Q: The target is an ArsR/SmtB family transcription factor from an unclassified Rhizobium.

Target sequence: MGAQYAFETEAELLGALASPIRLQVLVLLLEHEWSVMDLADKIGVKQSALSRHLQQLRDLKIVNTRRDANFIFYSCDHSLVRAVLRVLNLVAE

Starting minibinder: DEEEEGEGGYSEEDKREFRALFRAFRRDLRAFIREMERARGNYSRRQRERARDFMAVIGLFRRAARQAPALFTEEEVAELESLLRALARFA

Here is the predicted structure of the unmutated complex.
Amino acid sequence: MGAQYAFETEAELLGALASPIRLQVLVLLLEHEWSVMDLADKIGVKQSALSRHLQQLRDLKIVNTRRDANFIFYSCDHSLVRAVLRVLNLVAE
Amino acid sequence: DEEEEGEGGYSEEDKREFRALFRAFRRDLRAFIREMERARGNYSRRQRERARDFMAVIGLFRRAARQAPALFTEEEVAELESLLRALARFA
């Protein structure tokens, strides 16, 4: 049964990366962690719209969360995501 | 039977964005293959690292084509396989 989930996971990963705004988010999250508020301000979108994108990324385990008191921070250290962004020339190195 | 949306469905916008991503990837891969051909075996560390990245991303698209074949045409899959063979020459 694991093979079926793995197949859907890769197509879902690429679907998640196809969004221009999610690519922008991932470029930032590969640099360091961000709160939702700071990310929304940096990208110039409403927090509610960003939260939907972050939830999609979290559900696919593309991003990590860290709780510090009442704040949640997001980051990305996903090697395949980094490879995609590098081959698309969206990040250095 | 118009289930374009839903918990796991792909909207027409999602499909368009996916095709744009795949098209950009194939364009960049073709350019990289030409770069590697010009290097004639004298590959830098960065070129070797990029080749590994391209191989990994090719694998990702190949697995996605098995999982969601409706997102791909037969021609696109055949091109991806041809590009994989070309890239493998530099490994």

A: Every structure and every effect on binding described here is a computational prediction, not a measurement.

Q: What happens with leucine in place of the binder's Phe54 and tyrosine in place of its Arg63?

A: The design scores far below the start. Phe54 rests against target Val87 and Arg63 forms a salt bridge with target Glu10, but the variant has no reliable placement. Either swap could be responsible.

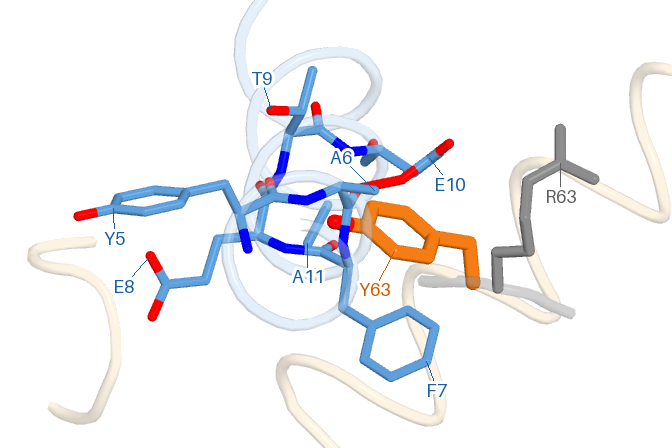
Tyrosine (orange) in place of Arg63 (gray), laid onto the earlier pose, with target residues including Phe7 and Glu10 in blue. In every panel, a dashed line is a polar contact in that particular model; the text goes by what most predictions agree on, which may be fewer bonds.

Q: And glutamine in place of Glu17?

A: It is expected to enhance affinity, and becomes the running best. In the binder's first helix, Glu17 touches target Ala18 and Pro20; glutamine keeps only Ala18. The contacts don't explain the gain, though a neutral amide may cost less to shield from water beside these nonpolar residues.

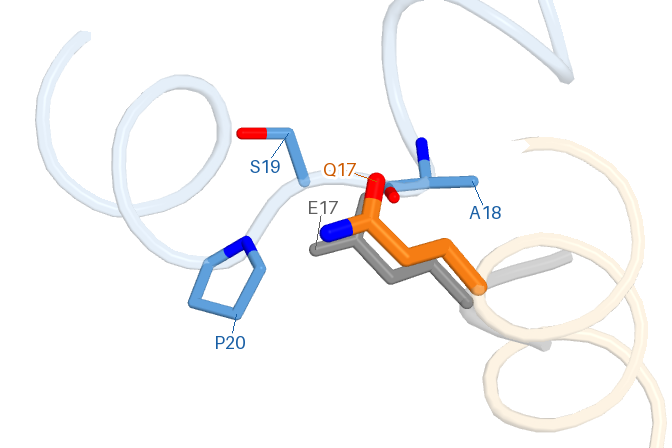
Glutamine in place of Glu17, by target Ala18, Ser19 and Pro20.

Q: Building on that, what about lysine in place of Asp53 and glutamate in place of Val57?

A: This ranks lower. In the binder's second helix, Asp53 pairs with target Arg86, and Val57 nestles against target Ala83, Val84 and Val87. The variant docks differently: Lys53 has no lasting partner, and Glu57 lies against target Leu14 and Gly15, hydrogen-bonding to the latter's backbone. The reversed charge and the charge brought to a greasy patch are both suspects.

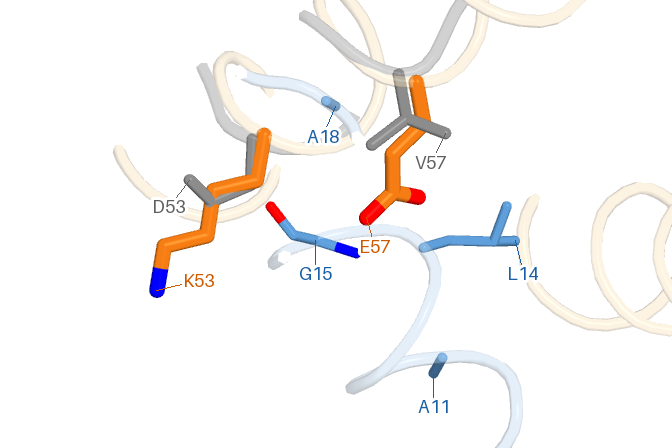
Glutamate in place of Val57 and lysine in place of Asp53, with the earlier binder laid onto the variant's pose and target Leu14 and Gly15 drawn.

Q: How does tyrosine fare in place of Ala64?

A: It is predicted to be strongly deleterious. Ala64 sits against target Ala11, and tyrosine also reaches target Leu14. Binder Gln17 picks up target Pro20, but binder Leu21 loses target Ala18, and binder Gln67 loses its packing and backbone hydrogen bond with target Glu10. The bulky ring probably pushes the helices out of their close fit.

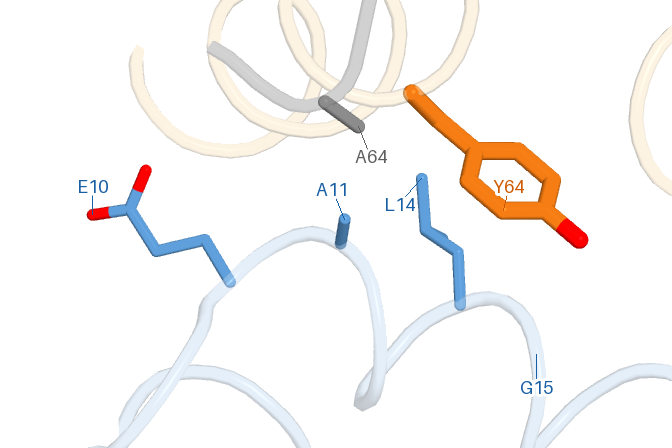
Tyrosine in place of Ala64, near target Ala11 and Leu14.

Q: What of lysine in place of Arg46, with histidine in place of Val57?

A: The design falls far below the running best. Arg46 forms a salt bridge with target Glu93, which lysine does not keep. The binder shifts, and His57, like the glutamate before it, ends up at target Leu14 and Gly15. That suggests the valine's nonpolar patch rejects larger polar groups, though neither swap is isolated.

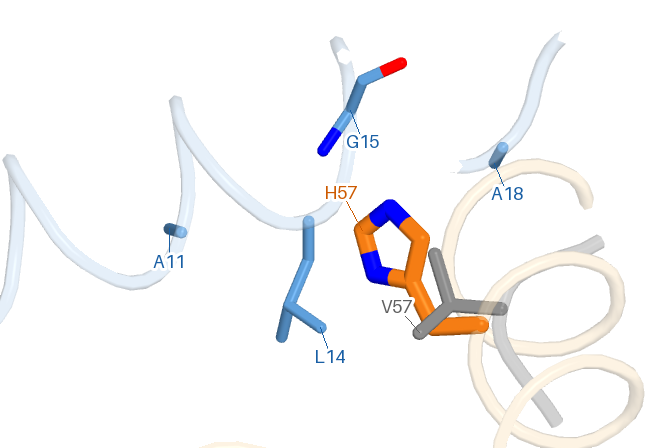
Histidine in place of Val57, with the earlier binder laid onto the variant's pose and target Leu14 and Gly15 drawn.

Q: And threonine alone in place of Val57?

A: Affinity is expected to drop sharply, and no dependable complex emerges. Threonine has nearly valine's shape but trades a methyl for a hydroxyl. Against target Ala83, Val84 and Val87, that hydroxyl would probably give up water without finding a good partner, so polarity seems to matter even at the same size.

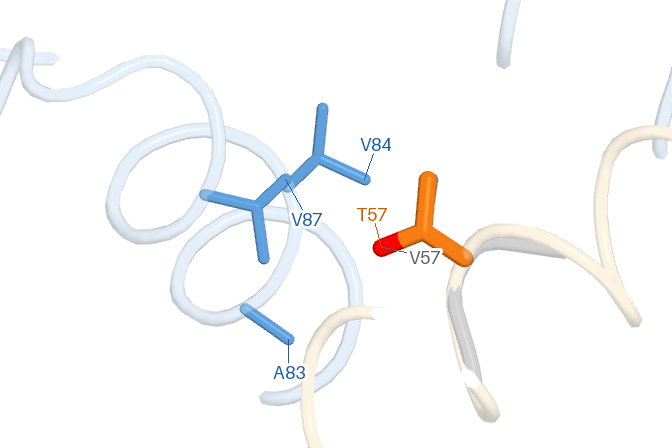
Threonine in place of Val57, with target Ala83, Val84 and Val87.

Q: What does leucine do in place of Phe61?

A: It ranks far lower. Phe61 leans on target Leu14, and with leucine the docking becomes uncertain. Being hydrophobic is apparently not enough: the broad ring may fill space, at the interface or within the binder, that leucine cannot.

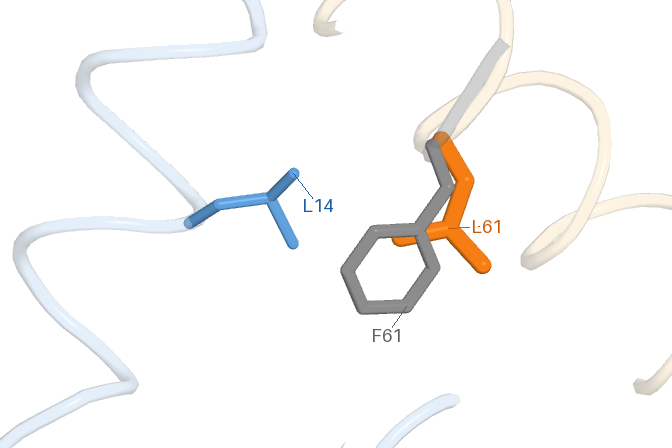
Leucine in place of Phe61, beside target Leu14.

Q: Take aspartate in place of Arg50 and asparagine in place of Gln67.

A: The pair is predicted to be highly deleterious, leaving no trustworthy arrangement. Arg50 hydrogen-bonds to target Asn89 and the backbone of Arg86, and pairs with Glu93. Gln67 hydrogen-bonds to the target backbone between Ala6 and Ala11, and to Glu10. Aspartate could repel Glu93 and asparagine could fall short, but their effects can't be separated.

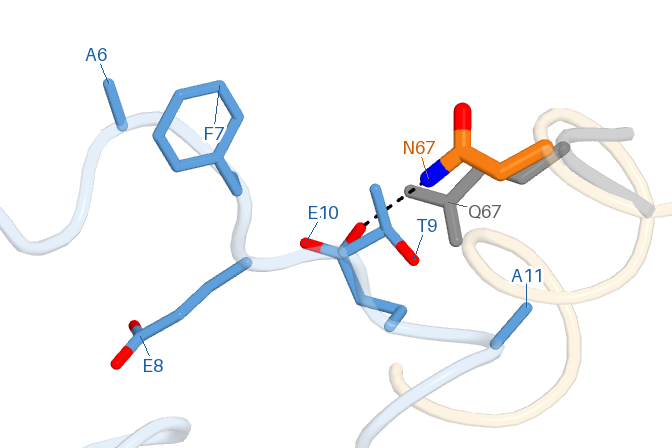
Asparagine in place of Gln67, by target residues Ala6 through Ala11.

Q: How about valine in place of Asp28?

A: That is predicted to be neutral, so the running best stands. Both side chains merely graze target Val87, Leu88 and Asn89 from the first helix, and the added hydrophobicity seems to find little to bury.

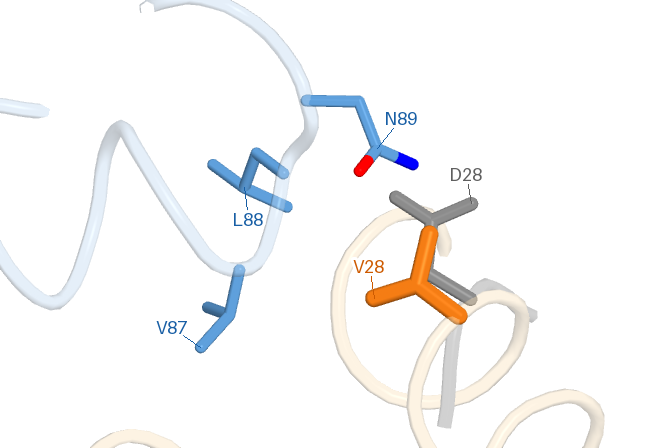
Valine in place of Asp28, near target Val87, Leu88 and Asn89.

Q: Methionine in place of Phe54, plus histidine in place of Ala64?

A: This scores far below the running best, with no convincing fit to the target. Flexible methionine may cover target Val87 less well than the ring does, and histidine may crowd target Ala11, as tyrosine seems to. Either could account for it.

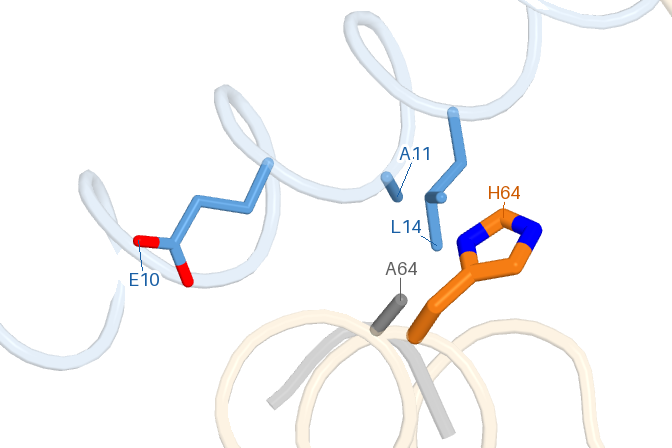
Histidine in place of Ala64, with target Glu10, Ala11 and Leu14.

Q: What follows from methionine in place of Phe25 and glutamate in place of Phe54?

A: A large reduction in affinity is expected. These rings, one from each helix, both press on target Val87, and without them the binder's position is unresolved. Losing their cover while bringing a charge to a nonpolar surface is a plausible joint cause.

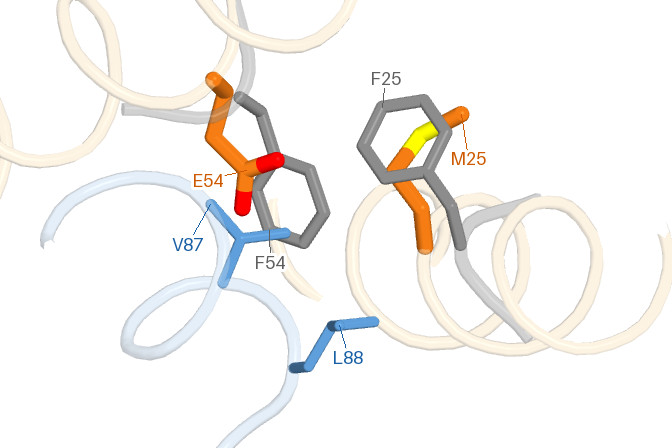
Methionine in place of Phe25 and glutamate in place of Phe54, by target Val87 and Leu88.

Q: And asparagine in place of Glu49, with tyrosine in place of Gln67?

A: The design ranks lower. Asn49 removes a like charge near target Glu93 but makes no stable contact. Tyr67 touches only target Phe7, giving up the glutamine's hydrogen bonds. That loss is the likelier cause, though the swaps come together.

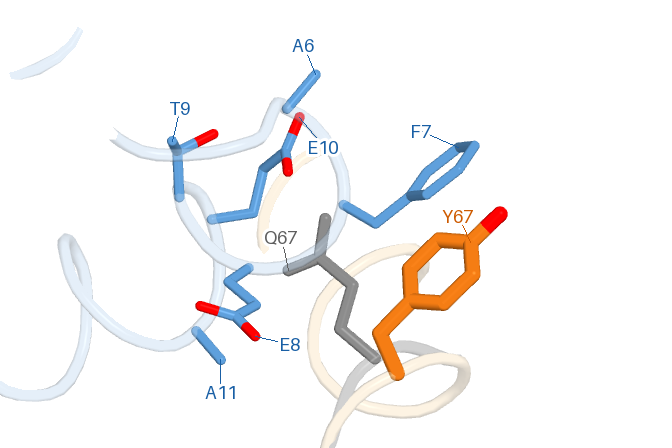
Tyrosine in place of Gln67, near target Phe7, Glu8 and Glu10.

Q: What if tyrosine in place of Gln67 comes with isoleucine in place of Ala24?

A: That is predicted to be severely deleterious, and the complex is poorly defined. Ala24 only brushes target Leu88. The steeper fall hints that isoleucine adds a problem, perhaps crowding, but this design also lacks Asn49.

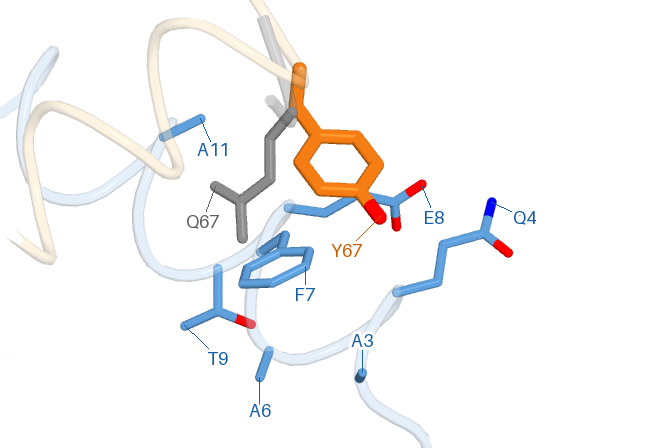
Tyrosine in place of Gln67, with target Ala3, Gln4, Phe7 and Glu8.

Q: What about asparagine in place of Asp28 and glycine in place of Arg63?

A: This scores above the running best and replaces it. Asn28 hydrogen-bonds to the backbone of target Val87; its amide can donate to a carbonyl, which charged aspartate cannot. Binder Leu21 also gains target Leu88. Gly63 gives up packing on target Phe7 and the salt bridge to Glu10, so those appear dispensable here. Neither swap can be credited alone.

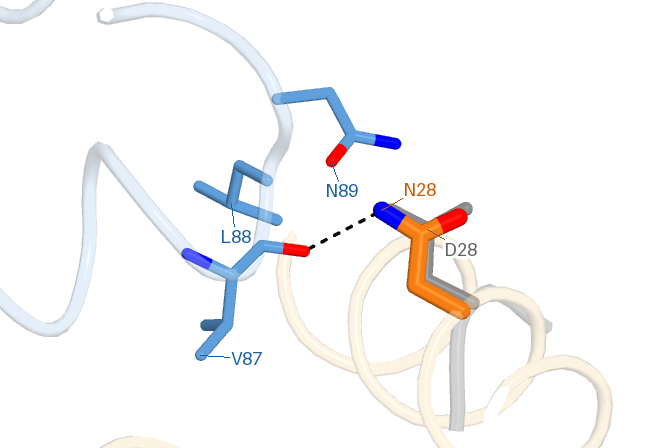
Asparagine in place of Asp28, by target Val87, Leu88 and Asn89.

Q: From there, glutamate in place of the binder's Asp14?

A: It ranks about level, and is not kept. Neither residue holds a contact with the target, and the charge is unchanged.

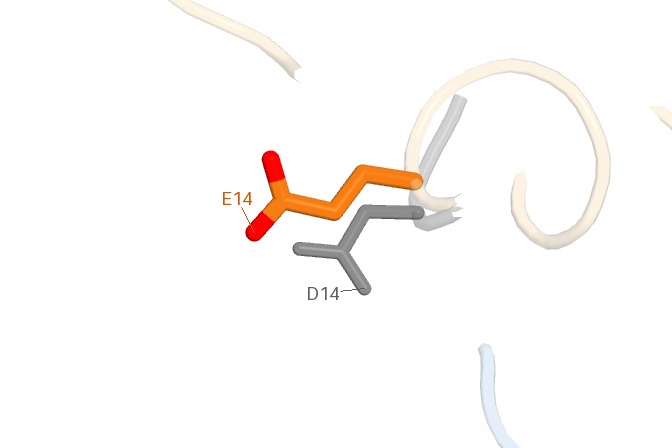
Glutamate in place of Asp14, with no target residue close enough to draw.

Q: And tryptophan in place of Phe54, with arginine in place of Gln67?

A: Together they are expected to reduce affinity. Trp54 still meets target Val87, but Arg67 only skims target Glu8 and loses the glutamine's hydrogen bonds. Binder Ala64 gains target Glu10, while binder Arg50 lets go of target Asn89 and the Arg86 backbone. Both ends of the interface seem to loosen, and either swap may contribute.

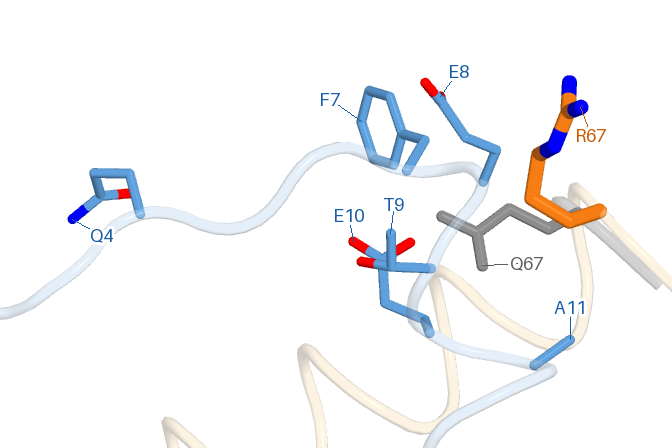
Arginine in place of Gln67, near target Phe7, Glu8 and Glu10.

Q: Which design is best overall?

A: The one carrying Gln17, Asn28 and Gly63, which ranks far higher than the start and has a confidently predicted interface.

Its sequence: DEEEEGEGGYSEEDKRQFRALFRAFRRNLRAFIREMERARGNYSRRQRERARDFMAVIGLFRGAARQAPALFTEEEVAELESLLRALARFA

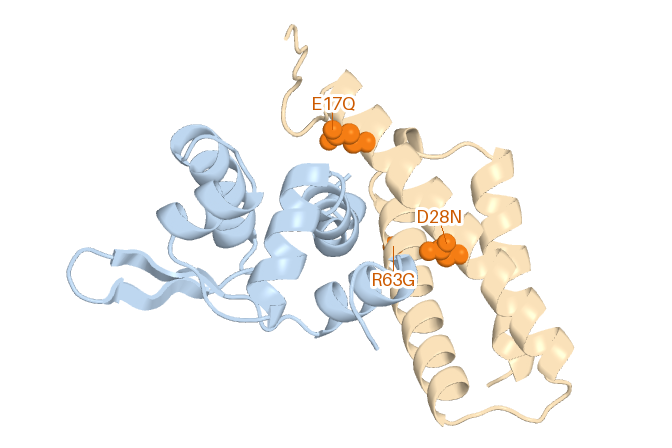
The final complex, with the target pale blue, the binder pale orange and the changed side chains as orange spheres.

Q: What does this target want from a binder?

A: The predictions favor a closely fitted nonpolar center. Binder Val57 meets target Ala83, Val84 and Val87; binder Phe25 and Phe54 cover target Val87; and binder Phe61 meets target Leu14. Binder Phe18, Leu21 and Leu60 extend that surface, though no swap tests them. Small Ala64 suits the spot against target Ala11.

Around this center they favor well-placed polar groups: binder Gln67 at the target backbone around Phe7 to Ala11, binder Asn28 at the backbone of target Val87, and neutral binder Gln17 beside target Ala18. The best design also keeps binder Arg46 at target Glu93, binder Arg50 at target Asn89 and binder Asp53 at target Arg86, although these are only ever swapped in pairs. Binder position 63 can do without its salt bridge.

They disfavor polarity at binder position 57, bulk at 64 and leucine at 61. Every design replacing Phe54 or Gln67 also ranks lower, always alongside another swap.